# Designing a minibinder against a putative TetR family regulator

The target is a putative TetR family transcriptional regulator from Actinomycetes.

Target sequence: MPRNARTPRDRWVDEALSALAEGGPDAVRIEALARRLGVTKGGFYGYFDDRGALLDAALDRWERDSVDDVLAAIERTGGDLREQAVLAGQLTFADDLLPVDLAVREWARRDDEVARRLRHVDERRMGLLRTALADDSRSEDELEAWCLIAFCVAIGNGLLRAEHPRHTRDEVMATVRRLVVGEG

Starting binder sequence: RLTMYEVRILARDQVDEDNAGTAALAVYILQIILPGIKEPTLDELEKAVDKGEAKARELRDALSESDKKRRKTFADLVELFADLREAVKERKAA

Computed backbone of the complex, before any changes:
Amino acid sequence: MPRNARTPRDRWVDEALSALAEGGPDAVRIEALARRLGVTKGGFYGYFDDRGALLDAALDRWERDSVDDVLAAIERTGGDLREQAVLAGQLTFADDLLPVDLAVREWARRDDEVARRLRHVDERRMGLLRTALADDSRSEDELEAWCLIAFCVAIGNGLLRAEHPRHTRDEVMATVRRLVVGEG
Amino acid sequence: RLTMYEVRILARDQVDEDNAGTAALAVYILQIILPGIKEPTLDELEKAVDKGEAKARELRDALSESDKKRRKTFADLVELFADLREAVKERKAA
């Protein structure tokens, strides 16, 4: 089977995203990443003008993971609208992507450029939700409210530390998904 | 051990950019097979990959021959899971 090796540039971007998820933008340090990659700091400047360029590339990858790849996956499934809605909700805030997303959201509080990028991604995500949750029984106002509820619950699931007395978080989230989608 | 984001990277390495959606689907399936596991061991990942391939093959074979788009999607997933198995084996050997 053919395989595509990552380019050296892509390896830098992937390591930056991992560091960002673990400790925010301050954890993205060129010398530390070079050690993790087993390369020199000089090799970095062959691909990026500075640390900001690396962070920009990491944000570009985050957007592709969060939006473009979700769209591509939905297109391939061929399911009905309800099946697509369930898949879209599960993919856009997948467990592996949520830590990166939360780090970006925290960073956006301190950086206007990151805030602008986050707004753009969130607008794209709301678009996905509107398509996925569209239902003849919902008015435009109700649709928008349900999209907001679904989106906020997905983010809040990564932040809320309260334990549930008789349920796991996964069980509660499954019920939330049924309520949002409107399963009988 | 790999984080699930590192598993996403590994899956993405098995496809070109035109097939990034297939890698996303594979990661989604693996998360269903590995519920609540944030950092599977390589052995756990290999077993999950085996289950993912078997499931993709089952879904492909259940579809009508006339449903070419969905059959191709699951055929692509079978190939991706096979490539992932080899990639996991290589990491275990290193």
């Amino acid at each position: 089977m053919p395989r595509n090796a990552r380019t050296p540039r892509d390896r830098w971007v992937d390591e930056a995203l991992s560091a960002l998820a673990e400790g925010g933008p301050d954890a993205v340090r060129i010398e530390a990443l070079a050690r993790r990659l087993g390369v020199t700091k000089g090799g970095f400047y062959g691909y990026f003008d500075d640390r900001g360029a690396l962070l920009d590339a990491a944000l570009d990858r985050w957007e592709r993971d969060s939006v473009d790849d979700v769209l591509a996956a939905i297109e391939r499934t061929g399911g009905d609208l309800r099946e697509q809605a369930v898949l879209a909700g599960q993919l856009t805030f997948a467990d592996d992507l949520l830590p990166v997303d939360l780090a970006v959201r925290e960073w956006a509080r301190r950086d206007d450029e990151v805030a602008r990028r986050l707004r753009h991604v969130d607008e794209r995500r709301m678009g996905l939700l509107r398509t996925a949750l569209a239902d003849d029984s919902r008015s435009e106002d109700e649709l928008e409210a349900w999209c907001l509820i679904a989106f906020c619950v997905a983010i809040g699931n990564g932040l809320l530390r309260a334990e549930h007395p008789r349920h796991t978080r996964d069980e509660v989230m499954a019920t939330v998904r049924r309520l949002v989608v409107g399963e009988g | 051990r790999l984080t699930m984001y590192e598993v996403r990277i590994l899956a993405r390495d098995q496809v070109d950019e035109d097939n990034a959606g297939t890698a996303a689907l594979a990661v989604y399936i693996l998360q269903i097979i590995l519920p609540g596991i944030k950092e599977p061991t390589l052995d756990e990942l290999e077993k999950a990959v085996d289950k993912g391939e078997a499931k993709a093959r089952e879904l492909r074979d259940a579809l009508s021959e006339s449903d070419k788009k969905r059959r191709k999607t699951f055929a692509d997933l079978v190939e991706l899971f096979a490539d992932l198995r080899e990639a996991v084996k290589e990491r275990k050997a290193a």

All structures and outcomes here come from computation, not from experiment.

## The binder's first two helices

What happens with Tyr5Arg? Tyr5, on the binder's first helix, rests against target Leu17 and Leu97 and hydrogen-bonds to Asp65. This mutant underperforms the starting design by a wide margin in silico. No reliable bound structure emerges, so the cause is unclear, though this version of the binder may depend on the ring's contacts to settle into place.

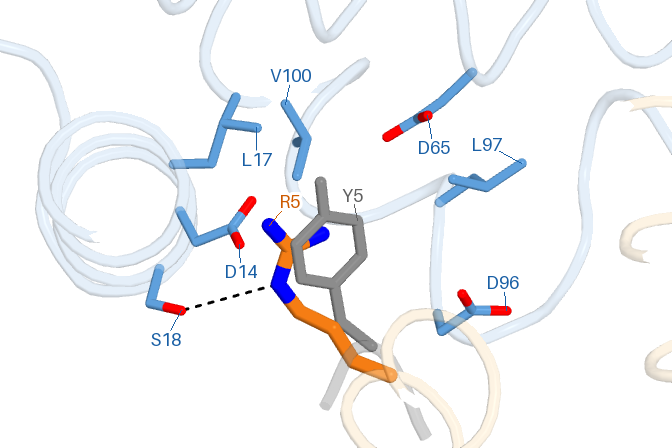
Tyr5Arg, with the old side chain in gray, the new one in orange and target residues, including Leu17, Asp65 and Leu97, in blue. Here and below, any dashes link polar atoms that lie close in one sampled model; the text counts only contacts that most of the models share.

How does Thr22Val fare on the second helix, where the threonine hydrogen-bonds to target Arg76? Predicted affinity is higher, and the mutant becomes the current lead. Valine, similar in shape but without the hydroxyl, lies against Arg76, which gains a hydrogen bond from binder Thr73. Binder Val27 and Gln31 pick up contacts with target Asp96 and Asp95, respectively, while backbone bonds to target Asn4 disappear. A small nonpolar group may suit the arginine's hydrocarbon stem while leaving its tip free for other partners.

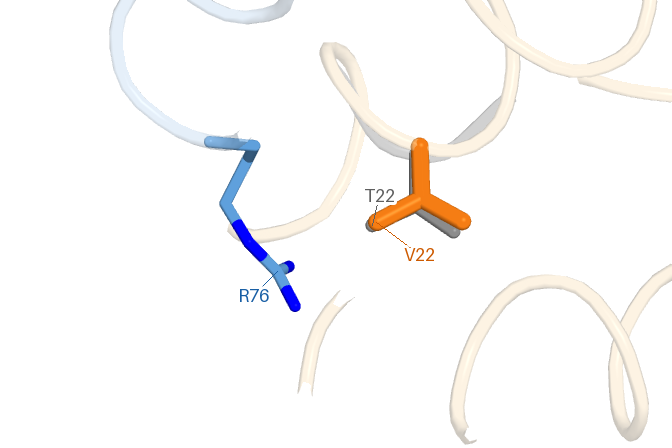
Thr22Val beside target Arg76.

What does Arg8Met do to this lead? Arg8, on the first helix, forms a salt bridge with target Asp96 and leans on Leu97. The swap is predicted to diminish binding sharply, and the complex cannot be modelled with confidence. Methionine is long and flexible but uncharged, so the missing salt bridge is a likely cause.

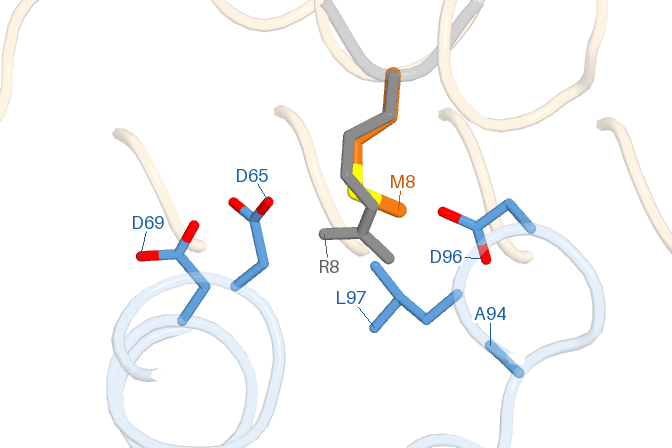
Arg8Met, laid onto the earlier design's pose, near target Asp65, Asp96 and Leu97.

What about Gly21His, where the second helix only grazes target Asp69, Ala72 and Ala73? The calculation disfavors it. Histidine makes contact with target Ala72, Ala73 and Arg76, but binder Asn19 and Thr73 lose hydrogen bonds to Arg76, and binder Lys69 loses its bond to the backbone of target Glu75. The ring seems to gain its contacts by disturbing the polar network nearby.

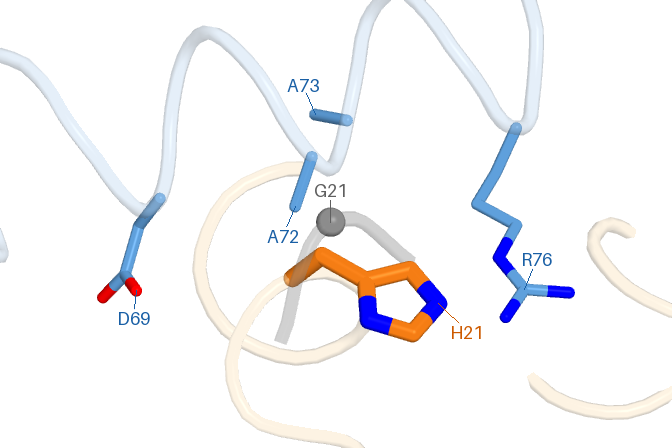
Gly21His with target Asp69, Ala72, Ala73 and Arg76.

## The connecting loop and the target's acidic residues

Does Glu17Ser matter, given that this binder loop residue has no lasting contact with the target? The mutant is expected to be a much weaker binder than the current lead. Serine finds no partner either, and elsewhere binder Arg12, Val27 and Gln31 lose contacts with target Asp65, Asp96 and Asp95, respectively. Local contacts do not explain the result, although a change in loop shape might.

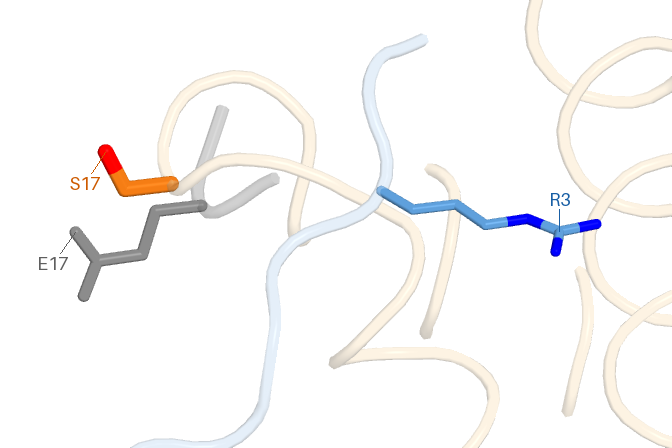
Glu17Ser with target Arg3.

How does the first helix respond to Arg12Trp? Arg12 forms salt bridges with target Asp14 and Asp65 while lying against the similarly charged Arg61. Predicted affinity is far lower, and the binder's placement becomes uncertain. Tryptophan would remove the repulsion, but a bulky neutral ring is probably a poor substitute for a positive charge between carboxylates.

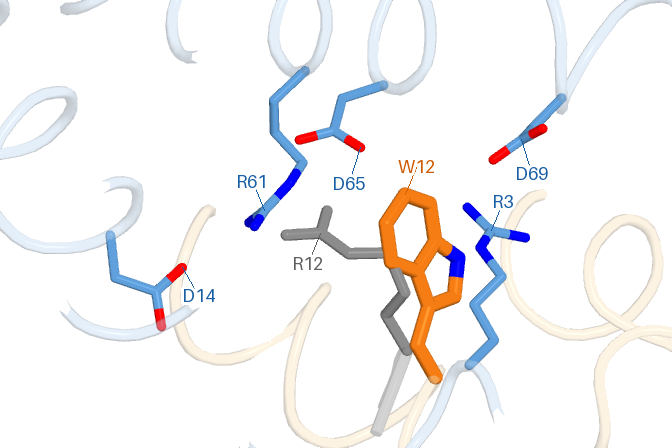
Arg12Trp among target Asp14, Arg61, Asp65 and Asp69.

What comes of Gln31Lys? This second-helix glutamine hydrogen-bonds to target Asp96 and the backbone of Asp95. The mutant underperforms the current lead in silico. Lysine forms salt bridges with both aspartates, yet binder Met4 and Val27 lose touch with target Asp96, and binder Arg12 lets go of target Asp65. The new charge pairs may not repay the rearrangement around them.

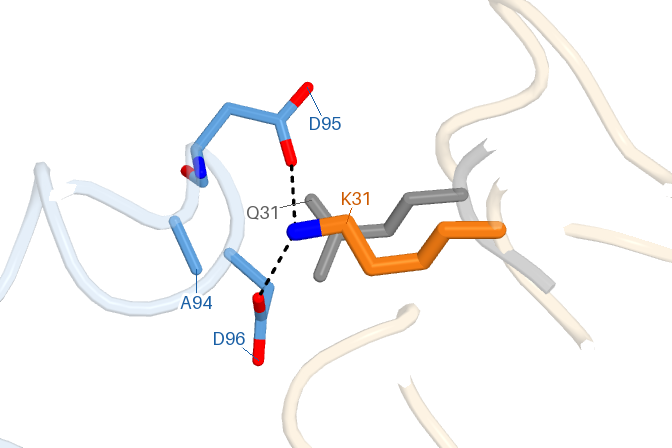
Gln31Lys next to target Ala94, Asp95 and Asp96.

And Asp16Leu, at a loop position that just brushes target Arg3? It is strongly disfavored by the calculation. Leucine makes no persistent contact, and binder Arg12, Leu25 and Val27 each lose an interaction with the target. Aspartate often stabilizes turns by bonding to nearby backbone, so a greasy replacement may alter how the loop positions the helices.

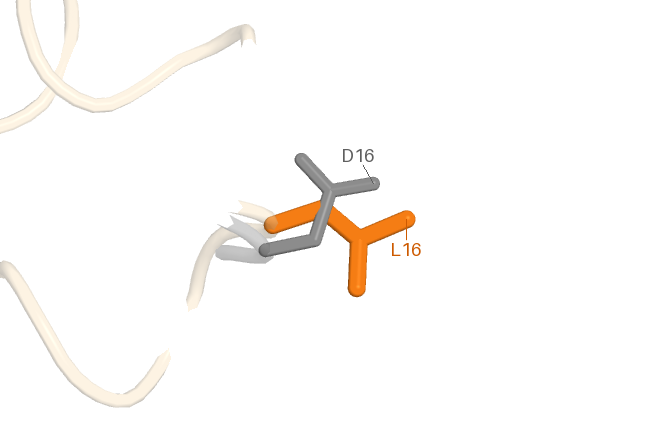
Asp16Leu, with the old binder laid onto the new pose and no target residue close enough to draw.

## Around the target's Arg76 helix and N-terminal tail

What is the effect of Leu25Trp? Leu25, on the second helix, nestles against target Ala73 and Thr77. The swap is predicted to diminish binding greatly. Tryptophan gives up both contacts and reaches target Leu87 instead, while binder Arg12 loses its salt bridge to target Asp65. The ring is probably too large for the space that leucine fills.

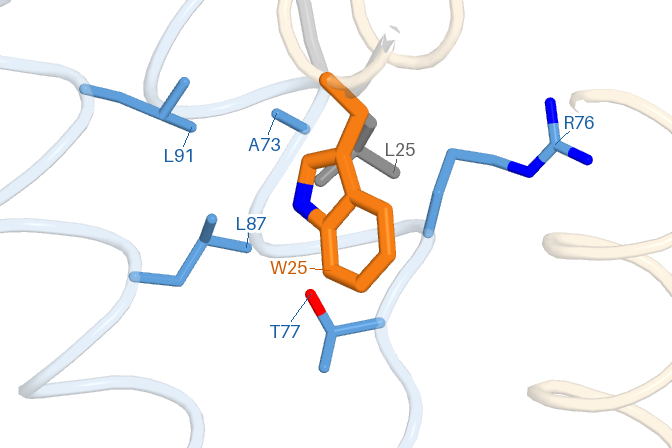
Leu25Trp with target Ala73, Thr77, Leu87 and Leu91.

How about Gln14Ala, where the end of the first helix skims target Met1, Pro2 and Arg3? This mutant is expected to bind far more weakly. Alanine stays in light contact with target Pro2, Arg3 and Asn4, and binder Gln31 loses its hydrogen bond to the backbone of target Asp95. These small changes do not account for so large an effect.

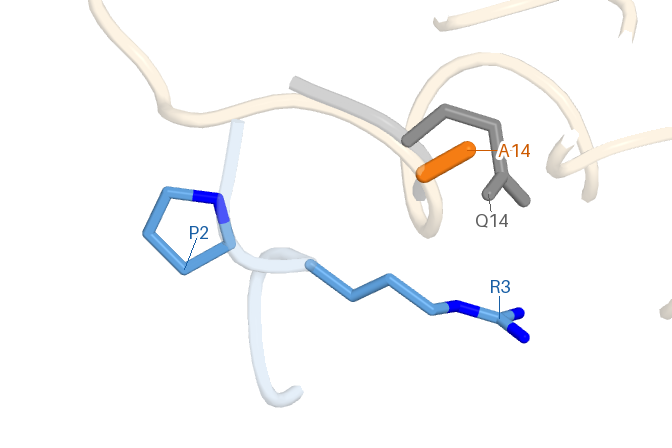
Gln14Ala near target Pro2 and Arg3.

What does Thr73Trp do on the fourth helix? Thr73 sits against target Arg76 and hydrogen-bonds to both its backbone and its side chain. The mutant underperforms heavily in silico and yields no trustworthy bound structure. Tryptophan lacks the hydroxyl and needs much more room, so it probably cannot reproduce that close fit.

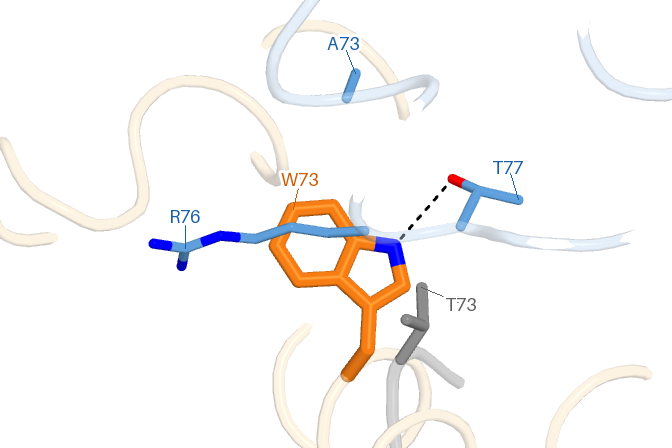
Thr73Trp with target Ala73, Arg76 and Thr77.

What if Glu17Pro stiffens the loop, again replacing the glutamate that has no stable target partner? Predicted affinity is lower than for the current lead, though the drop is smaller than with serine. Proline also stays off the target. The backbone of binder Val15 regains a hydrogen bond to target Asn4, and binder Glu79 trades a bond to target Met1 for a salt bridge with Arg3. Both swaps suggest an indirect role for Glu17, perhaps through its charge or the loop's shape.

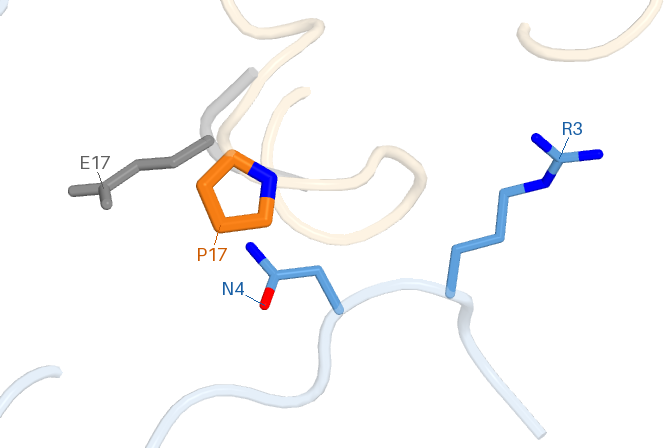
Glu17Pro with target Arg3 and Asn4.

How does Thr73Asp fare, placing a negative charge where threonine hydrogen-bonds to target Arg76? The calculation strongly disfavors it, and no dependable binding arrangement appears. Aspartate could in principle pair with arginine, but it cannot donate a hydrogen bond as a hydroxyl does. Together with the tryptophan result, this suggests that threonine's particular shape and bonding matter here.

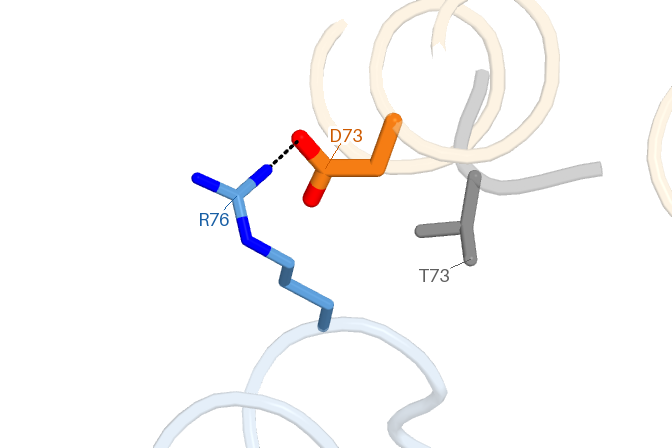
Thr73Asp beside target Arg76.

## Along the binder's first and fourth helices

What follows from Met4Gln, at a first-helix position that rests on target Asp96? The mutant is expected to be a much weaker binder. Glutamine touches both target Asp95 and Asp96, but binder Val27 loses its contact with Asp96 and binder Gln31 its bond to the Asp95 backbone. A polar amide may unsettle this cluster, though the size of the drop is not well explained.

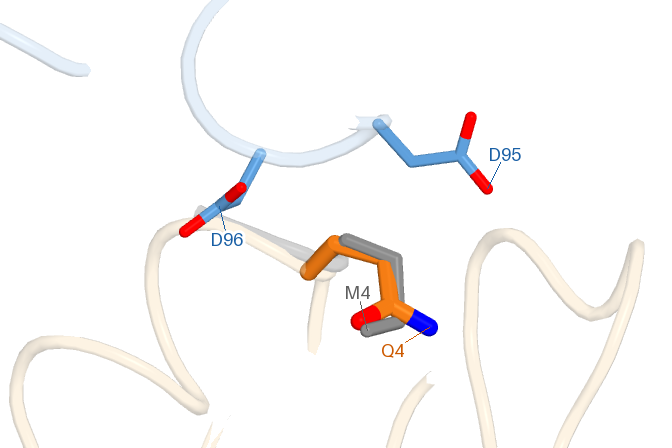
Met4Gln with target Asp95 and Asp96.

What about Asp13Ala, which removes a side chain that lies against target Arg6 and forms a salt bridge with it? Predicted affinity is essentially unchanged, and the swap is not kept. Alanine still touches Arg6, binder Tyr5 gains contact with target Asp96, and binder Arg12 loses its bridge to target Asp65. Neither salt bridge appears essential, so losing the latter is unlikely to explain the earlier setbacks alone.

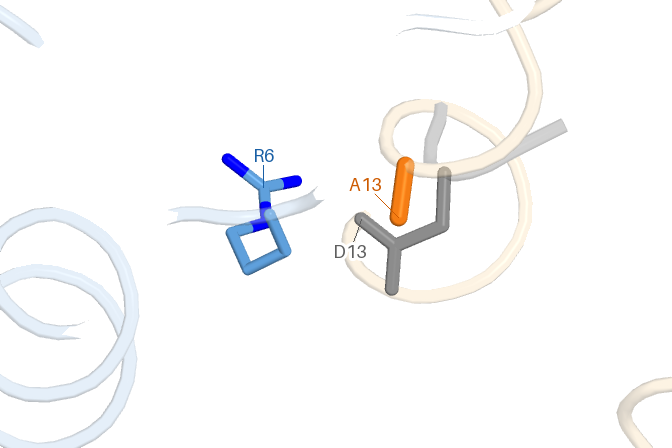
Asp13Ala beside target Arg6.

What does Tyr5Arg do with Val22 in place? In the current lead, Tyr5 contacts target Leu17, Leu97 and Val100 and hydrogen-bonds to Asp65. This time the mutant outperforms by a wide margin in silico and becomes the current lead. Arg5 lies along target Leu17, Ser18 and Asp96, hydrogen-bonding to Ser18 and the backbone of Asp14. Binder Asp13 regains its backbone bond to target Asn4 but loses its bridge to Arg6. Binder Arg12 leaves target Asp65 and meets Arg64, while binder Met4 parts from target Asp96.

Arginine's reach and hydrogen-bond donors plausibly suit this partly greasy, partly acidic patch, provided the rest of the binder is suitably seated. Only Thr22Val separates this mutant from the earlier Tyr5Arg mutant, so the predicted gain depends on that background. The contacts do not reveal how the positions are coupled.

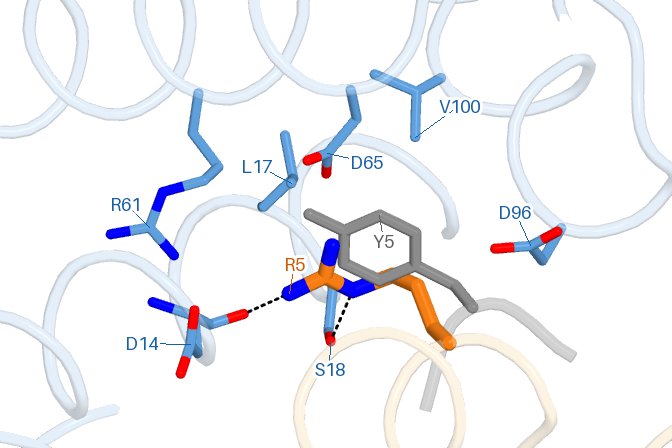
Tyr5Arg among target Asp14, Leu17, Ser18, Asp65 and Asp96.

How does Ala87Lys play out, at a fourth-helix position with no sustained target contact? It is predicted to diminish binding substantially relative to the new lead. Lysine only brushes target Asn4, and binder Arg70 loses contact with target Thr77. An added positive charge near the target's arginine-rich tail may be unwelcome, but the contacts leave the cause open.

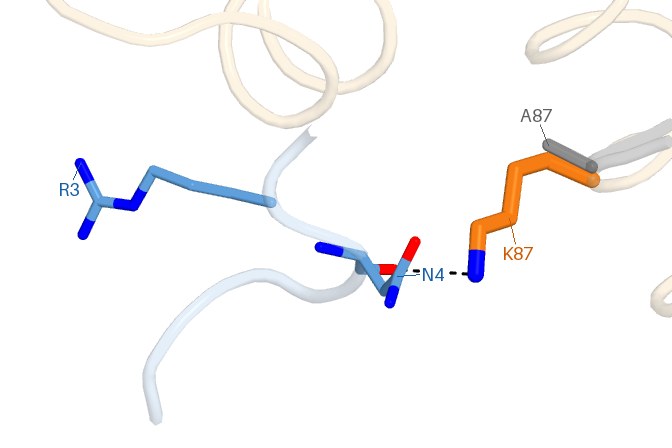
Ala87Lys near target Arg3 and Asn4.

## The interface as a whole

The best design carries Tyr5Arg/Thr22Val. Its interface is modelled with confidence, and its predicted affinity is far higher than that of the starting binder.

Final binder sequence: RLTMREVRILARDQVDEDNAGVAALAVYILQIILPGIKEPTLDELEKAVDKGEAKARELRDALSESDKKRRKTFADLVELFADLREAVKERKAA

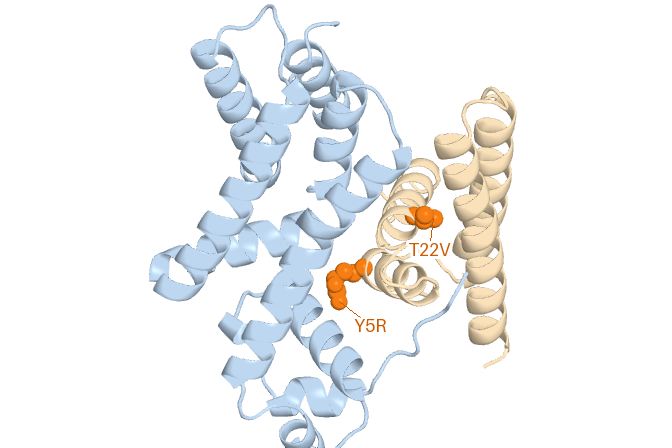
The final complex, with the target in pale blue, the binder in pale orange and the side chains changed by Tyr5Arg/Thr22Val as orange spheres.

The predictions favor a first helix that presents arginines to the target's acidic surface. In the final model, binder Arg8 pairs with target Asp96 and binder Arg12 with target Asp69, and the hydrophobic replacement tried at each is strongly disfavored. Binder Arg5 adds hydrogen bonds at target Asp14 and Ser18, but is favored only in the design that also has Val22.

Around target Arg76, the calculation prefers a close fit from modestly sized binder residues: glycine at 21, nonpolar valine at 22, leucine at 25 and hydrogen-bonding threonine at 73. Further along the second helix, Tyr28, which is never varied, covers target Leu87, Gln90 and Leu91, and neutral Gln31 is preferred to lysine beside target Asp96.

The predictions argue against bulky rings at binder positions 21, 25 and 73, and against adding a charge merely because an opposite one is nearby. They also favor keeping binder Met4, Gln14, Asp16, Glu17 and Ala87, even though these make little direct contact in the final model. Binder Asp13, by contrast, tolerates alanine in the design where it is tested, so visible contacts alone are an incomplete guide to which side chains this target needs.